User: What chemical problem does this site on the late competence development protein ComFB pose for a nanobody?

Reply: The surface is largely helical and mixes small hydrophobic and aromatic side chains with polar groups and charges of both signs. A binder has to cover the greasy parts without stranding a charge away from water. The structures and outcomes here all come from a structural model, so they are plausible but untested predictions.

User: The target sequence is MLSSIGNYFERLVMERIHGVLGENGSEFDTTYIEDLACVALNYLPPRYVRHAVDLASHLSDSDHRNMREEVSDAVNFAIATTQRRQGARDENLE

The starting nanobody, numbered sequentially rather than by an antibody scheme, is QVQLVESGGGLVQAGGSLRLSCAASGSLSNANAAGWYRQAPGKQRELVAAISRLGFIAYADSVKGRFTLSRDNAKNTVYLQMNSLKPEDTAVYYCNVIDYTEYWGQGTQVTVSS

Folding the sequences together gives this model.
Amino acid sequence: MLSSIGNYFERLVMERIHGVLGENGSEFDTTYIEDLACVALNYLPPRYVRHAVDLASHLSDSDHRNMREEVSDAVNFAIATTQRRQGARDENLE
Amino acid sequence: QVQLVESGGGLVQAGGSLRLSCAASGSLSNANAAGWYRQAPGKQRELVAAISRLGFIAYADSVKGRFTLSRDNAKNTVYLQMNSLKPEDTAVYYCNVIDYTEYWGQGTQVTVSS
């Protein structure tokens, strides 16, 4: 396991997912949210870093804007194309 | 503020065709994702088809080869052409658009008689 490396997009993706779903996001199954993140991260180009804070400090305003647009596209794709699963609502009927 | 208006549903015999339209009012970017879900009585709402900003389309396995999703960005409209309809396709069809937040239409009934 590479514990010192992470994908820079991970936090941005999670923030965007919760932004799109809003307060309704707490009603969704945790595995659904994780599947959304996986779909979005696989849609995005790889961006692995050792120090996310250091990378962020070197990005221009236009770089930040471009990255947020990429994240928005990826998350919108994930939400539009992934079967919705809400927590517990009909759990007993499956 | 975005409102979605579905149209084109109705009653059709098995083997027939329908074309659903979803027109968006308000300020949508051309960079949104859009698609269709459906819900039959007693079942969970399921994905039918969706299209990304870049034009990638996903279809549910049960509709591949029979349904075609398209969009006209100039009209802010998403279309679902449904061919070779089966009684199993009977459901309320909901338009879904993902932009800064997600939007749902009120639904349009599709009924396929045997």

Each candidate is compared with the parent, the best design so far. What does E102I do?

Reply: It is predicted to diminish binding sharply. Glu102 in the binder's CDR3 forms a salt bridge with target Arg84. Isoleucine cannot pair with that charge, which may be why the candidate finds no reliable pose.

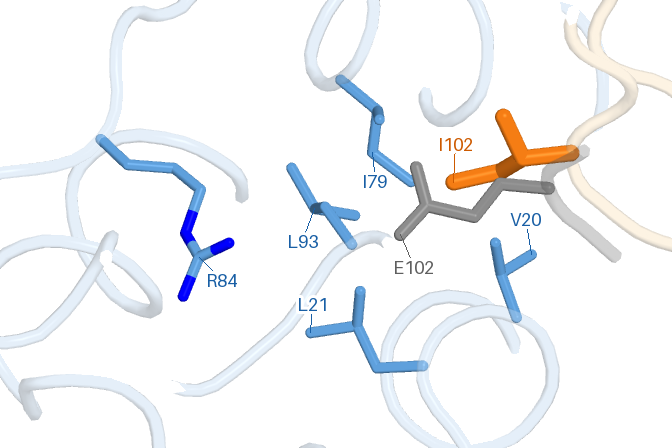
E102I near target Ile79 and Arg84, with the old side chain gray, the new one orange and target residues blue. Throughout, dashed lines are the polar contacts of just the one model drawn; the text goes by what most predictions agree on, which may be fewer bonds.

User: What about A33R+D99Q+E102Q?

Reply: This is a far poorer predicted binder, with no dependable placement. In the parent, CDR1's Ala33 rests against target Asn76, and Asp99 makes a backbone hydrogen bond with target Arg16. Crowding by arginine or loss of the Glu102 charge could be responsible.

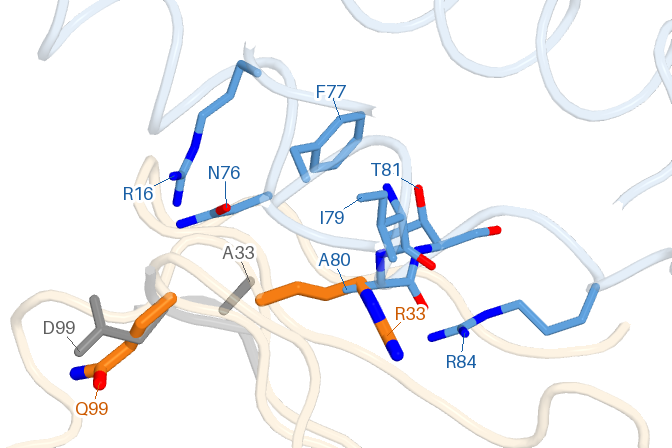
A33R and D99Q on the parent's pose, near target Arg16 and Asn76.

User: And I98Q+Y100E+T101E?

Reply: The modelled interface deteriorates badly, leaving the docking uncertain. Of these CDR3 residues, Ile98 lies against target Asn76, Ile79 and Ala80, Tyr100 has a backbone hydrogen bond with target Arg16, and Thr101 grazes target Val20. Polar glutamine may suit that mostly hydrophobic patch poorly, though no swap is isolated.

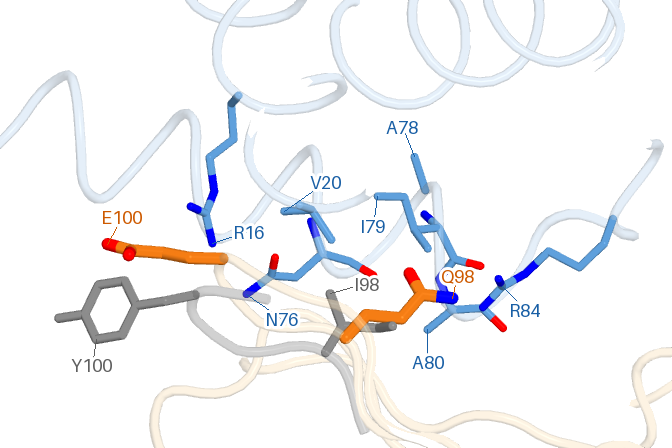
I98Q and Y100E on the parent's pose, near target Arg16, Ile79 and Ala80.

User: How does R53I fare?

Reply: It is predicted to bind more weakly, and its pose is uncertain. Arg53 in CDR2 leans on target Asp73 and forms a salt bridge with it. A branched, greasy side chain is probably an awkward neighbor for that carboxylate.

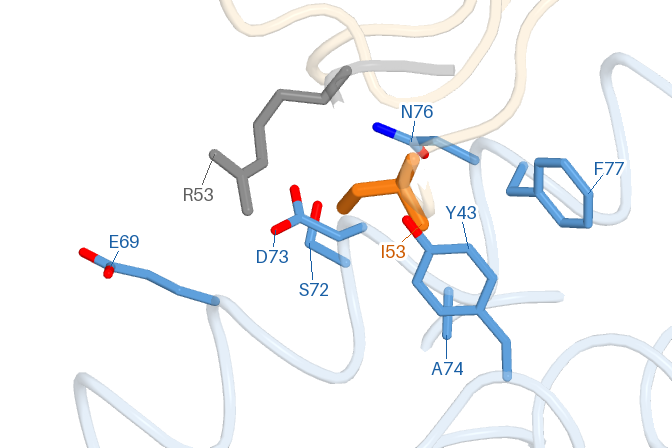
R53I on the parent's pose, near target Asp73.

User: What happens with L54M+F56Y+D99G?

Reply: Predicted binding is essentially unchanged, so the parent stays. In CDR2, Met54 brushes target Tyr43 as leucine does, and Tyr56 preserves phenylalanine's packing on that ring. Gly99 loses the backbone hydrogen bond with target Arg16 and only skims target Val20 and Asn76.

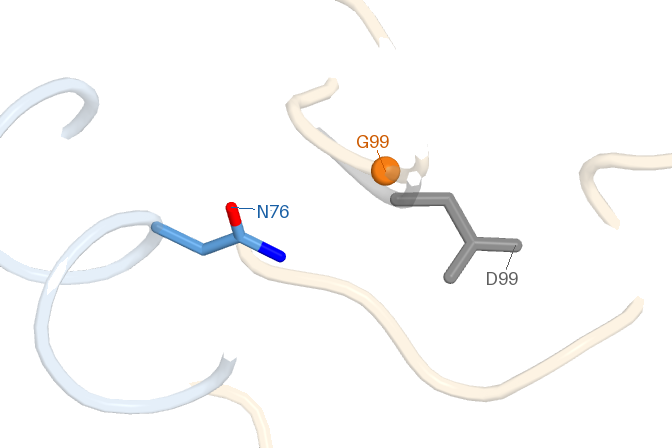
D99G beside target Asn76.

User: And I98T+Y100E?

Reply: Predicted binding is greatly reduced, and no clear pose emerges. Threonine puts a hydroxyl where binder Ile98 meets target Ile79 and Ala80, while glutamate replaces a ring near target Arg16. Polarity at 98 is again a suspect, but both candidates also carry Y100E.

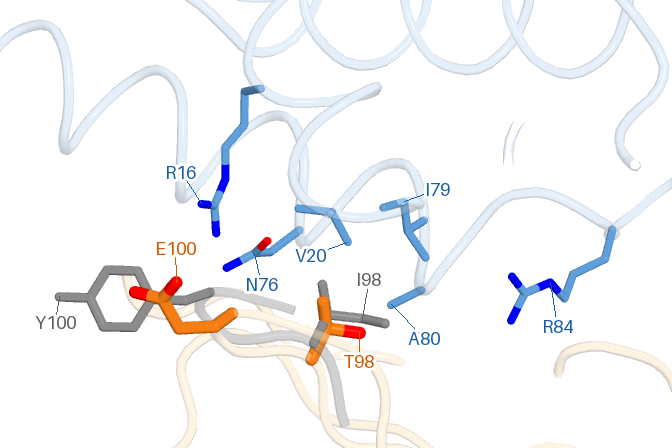
I98T and Y100E near target Arg16, Ile79 and Ala80.

User: What comes of A50G+S52E+T101I?

Reply: It is a much poorer predicted binder, without a settled pose. In the parent's CDR2, Ala50 contacts target Ala80 and Thr81, and Ser52 sits against target Phe77. Glycine removes a packing methyl and glutamate pushes charge toward an aromatic ring; either might outweigh the peripheral swap at 101.

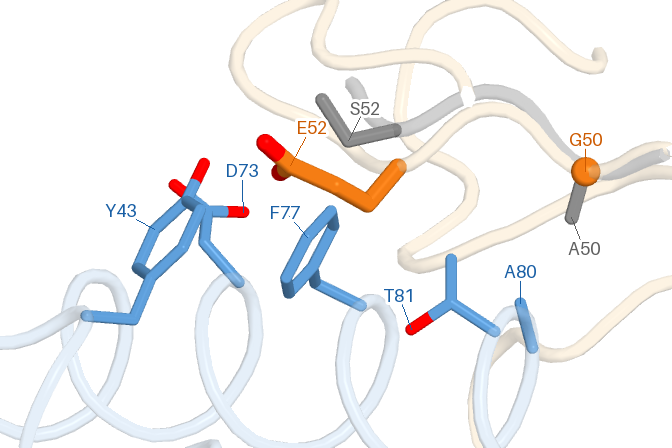
S52E and A50G on the parent's pose, near target Phe77, Ala80 and Thr81.

User: How about I51V+T101K?

Reply: The modelled interface improves, and this becomes the parent. CDR2 position 51 has no steady target contact either way, and Lys101 grazes target Val20 just as threonine does. Elsewhere, binder Ala31 gains a backbone hydrogen bond with target Asn76, and Ser52 packs against target Tyr43. The effect may be indirect, since the swapped residues' contacts do not explain it.

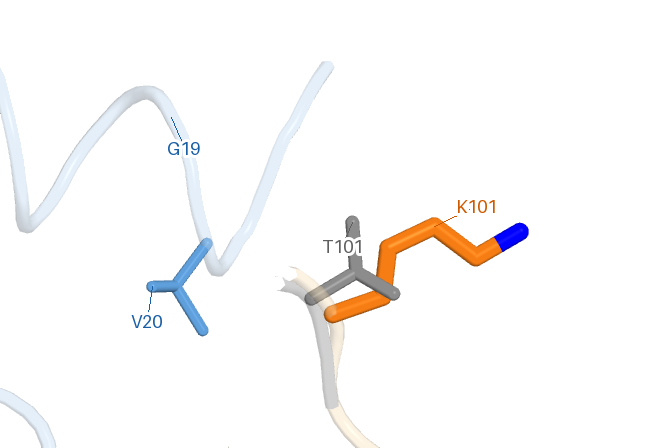
T101K near target Gly19 and Val20.

User: What does L54M+K101Y do?

Reply: It is predicted to diminish binding. Met54 still brushes target Tyr43 but leaves Asp73, and Tyr101 loses the light touch on target Val20. Binder Tyr37 gains a hydrogen bond with target Arg84, so the contacts give no clear explanation.

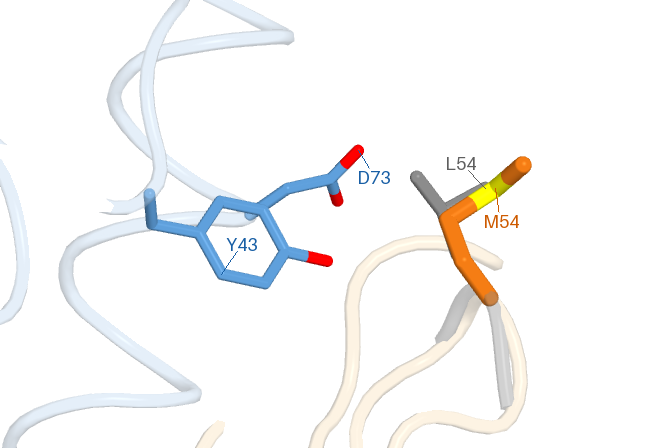
L54M near target Tyr43 and Asp73.

User: And I98V?

Reply: This candidate is predicted to bind more tightly and is carried forward. Valine keeps the packing on target Asn76, Ile79 and Ala80, although the backbone hydrogen bond with Asn76 goes, as does binder Ala58's contact with target Thr81. A shorter hydrophobic side chain perhaps fits more comfortably.

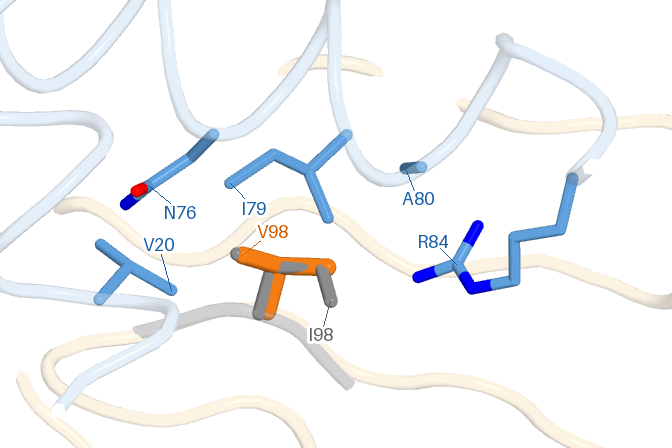
I98V against target Asn76, Ile79 and Ala80.

User: What about R53G?

Reply: Predicted binding stays about level, and the swap is not kept. The salt bridge with target Asp73 gives way to backbone hydrogen bonds from binder Gly53 and Leu54. Binder Ala31 and Ala33 gain packing on target Asp73 and Phe77, respectively, while Ser52 loses its packing on target Tyr43. Glycine seems to allow a compensating close approach that isoleucine may block.

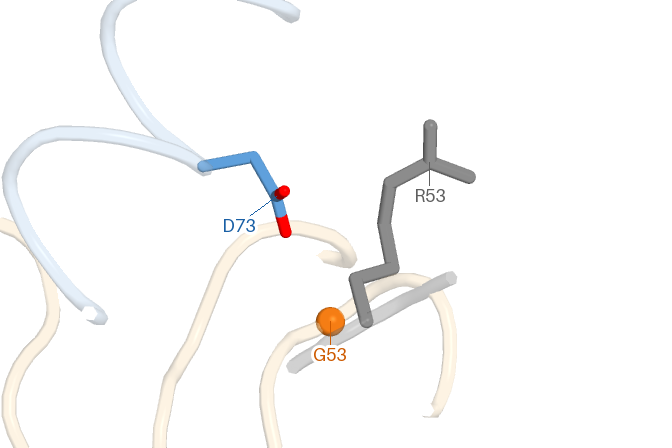
R53G beside target Asp73.

User: How does N32Y fare?

Reply: The modelled interface deteriorates severely, with no trustworthy pose. Asn32 in CDR1 only skims target Asn76, so lost contact explains little. The large ring might disturb the loop's shape.

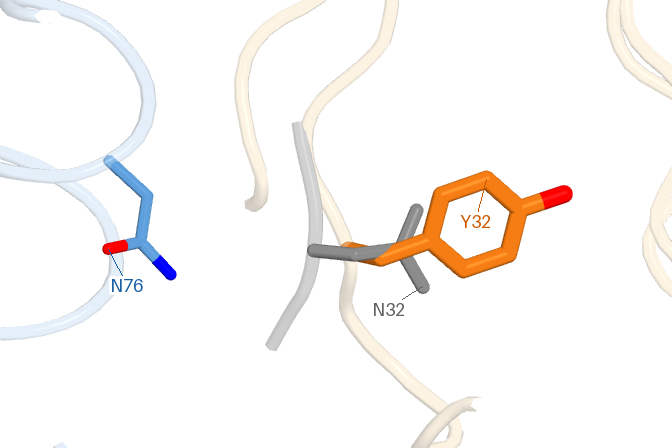
N32Y on the parent's pose, near target Asn76.

User: And A31V?

Reply: It makes little difference to predicted binding, so the parent stands. Val31 keeps the backbone hydrogen bond with target Asn76 and adds packing on target Ser72. Meanwhile, binder Arg53 trades packing on target Asp73 for a backbone hydrogen bond.

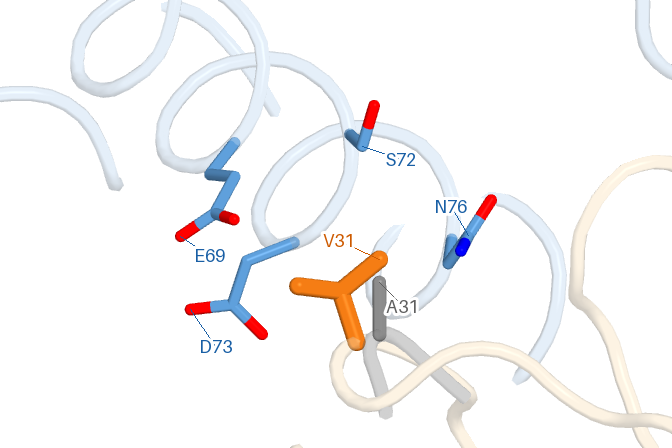
A31V near target Ser72, Asp73 and Asn76.

User: What happens with S52R?

Reply: It is predicted to bind far more weakly, and the pose becomes unreliable. Binder Ser52 hydrogen-bonds to target Tyr43 and nestles against both that ring and Phe77. Arginine is probably too large for the space.

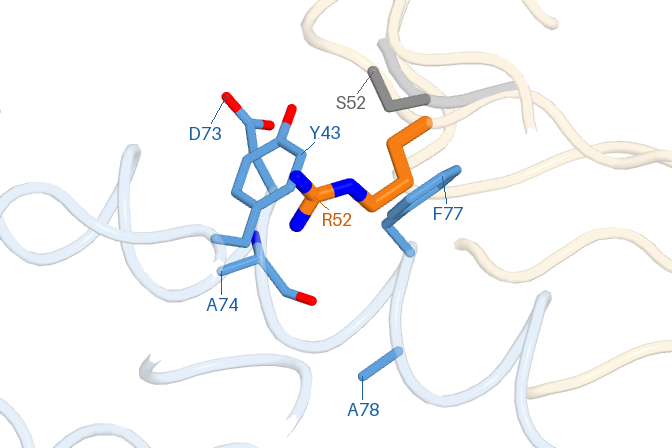
S52R on the parent's pose, near target Tyr43 and Phe77.

User: What about Y100E+E102W?

Reply: Predicted binding falls steeply, with no convincing placement. In this parent, Tyr100 only grazes target Arg16, Gly19 and Val20, whereas Glu102 pairs with target Arg84. Tryptophan forfeits that salt bridge, the likelier cause given the result for E102I.

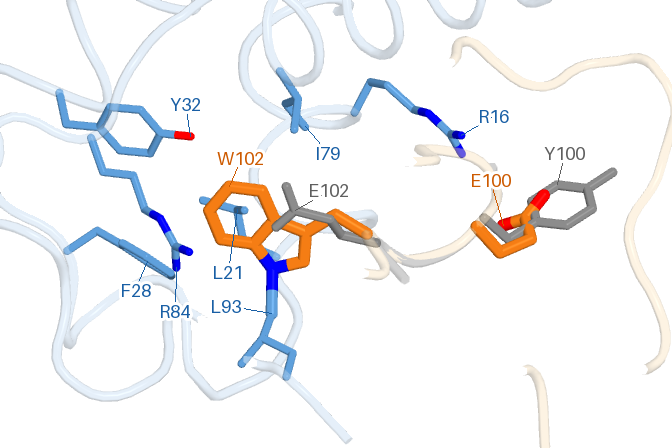
E102W and Y100E near target Arg16, Ile79 and Arg84.

User: And S52A+R53H+Y100F?

Reply: This is a far poorer predicted binder, its docking unresolved. Ala52 lacks the hydroxyl that bonds to target Tyr43, His53 is a poor salt-bridge partner for target Asp73, and Phe100 alters a marginal contact. Their shares cannot be separated.

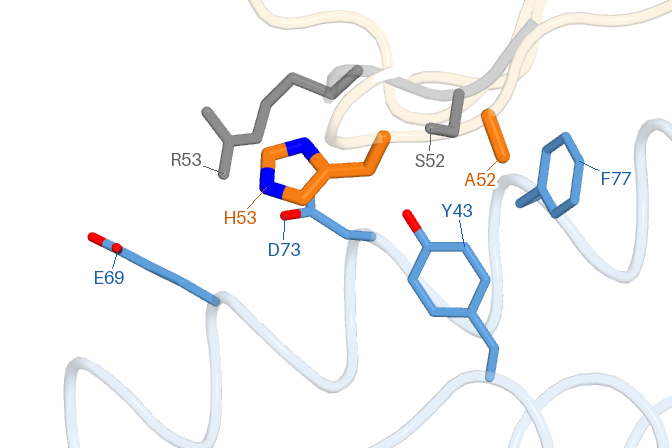
S52A and R53H on the parent's pose, near target Tyr43, Asp73 and Phe77.

User: How does A33V+L54Y+K101R do?

Reply: The modelled interface deteriorates greatly, and no firm pose remains. All three swaps add bulk. Binder Leu54 and Lys101 touch the target only lightly, while Ala33 sits directly against target Asn76, so crowding there is one possible cause.

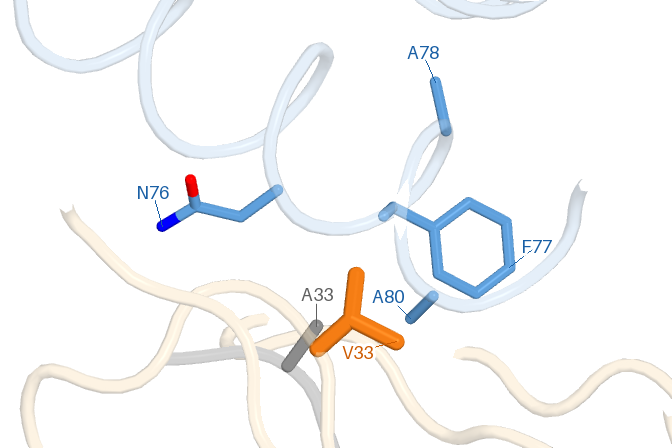
A33V on the parent's pose, near target Asn76 and Phe77.

User: What comes of A31V+R53G+Y100E?

Reply: It is predicted to boost binding and becomes the parent. Glu100 replaces tyrosine's glancing contacts with a salt bridge to target Arg16. Val31 packs on target Glu69 and Asp73, keeping its bond to Asn76. Gly53 exchanges arginine's salt bridge for a backbone hydrogen bond with target Asp73, where binder Leu54 now also packs, while Ala50 leaves target Ala80.

A31V and R53G are each neutral alone, so the gain may come from Glu100 or from the combination. The earlier Y100E candidates may suffer from their accompanying swaps at 98 or 102.

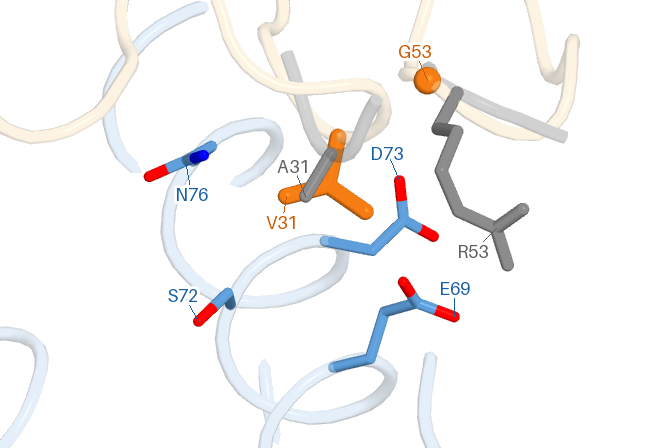
A31V and R53G near target Glu69, Asp73 and Asn76.

User: And L54R+V98Y?

Reply: Predicted binding is reduced, so neither swap is kept. Arg54 gains salt bridges with target Glu69 and Glu70 but loses the backbone hydrogen bond with Asp73. Tyr98 contacts target Asn76 and Ile79 but no longer Ala80. Binder Tyr37 also loses packing on target Ala80, and Asp99 its bond with target Arg16. The larger ring may wedge the surfaces apart, though it is not tested alone.

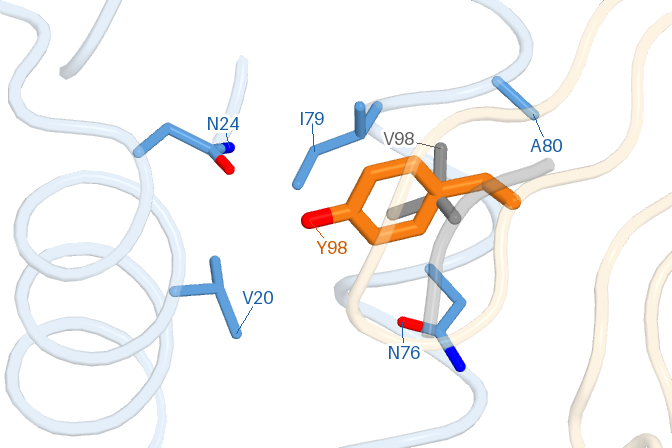
V98Y near target Asn76, Ile79 and Ala80.

User: Which design is best overall?

Reply: The one carrying A31V+I51V+R53G+I98V+Y100E+T101K. It is a far better predicted binder than the start, with moderate confidence in its modelled interface.

Its sequence is QVQLVESGGGLVQAGGSLRLSCAASGSLSNVNAAGWYRQAPGKQRELVAAVSGLGFIAYADSVKGRFTLSRDNAKNTVYLQMNSLKPEDTAVYYCNVVDEKEYWGQGTQVTVSS

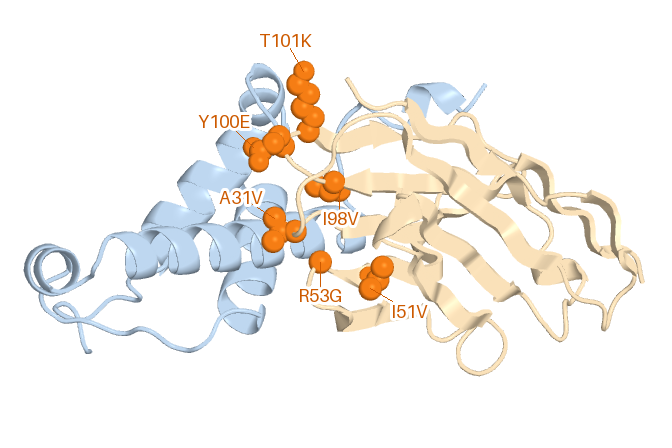
The final complex, with the target pale blue, the binder pale orange and side chains that differ from the start as orange spheres.

User: What does this target want from a binder?

Reply: The predictions favor compact residues against the helix bearing target Asn76: Val98 over target Ile79 and Ala80, with Val31 and Ala33 alongside. Framework Tyr37 and Leu47 cover target Ala80 and Thr81. Target Tyr43 and Phe77 suit a small hydroxyl at binder position 52, with an aromatic ring at 56 against Tyr43. Backbone hydrogen bonds from Gly53 and Leu54 satisfy target Asp73, while Asp99's backbone and Glu100's charge engage target Arg16.

They also favor keeping Glu102, since every candidate replacing it fares much worse, although its salt bridge is not among the final design's contacts. They argue against bulk at binder positions 32 and 52 and isoleucine at 53. More tentatively, because these swaps come only in combinations, they disfavor larger residues at 33 and polar or large ones at 98.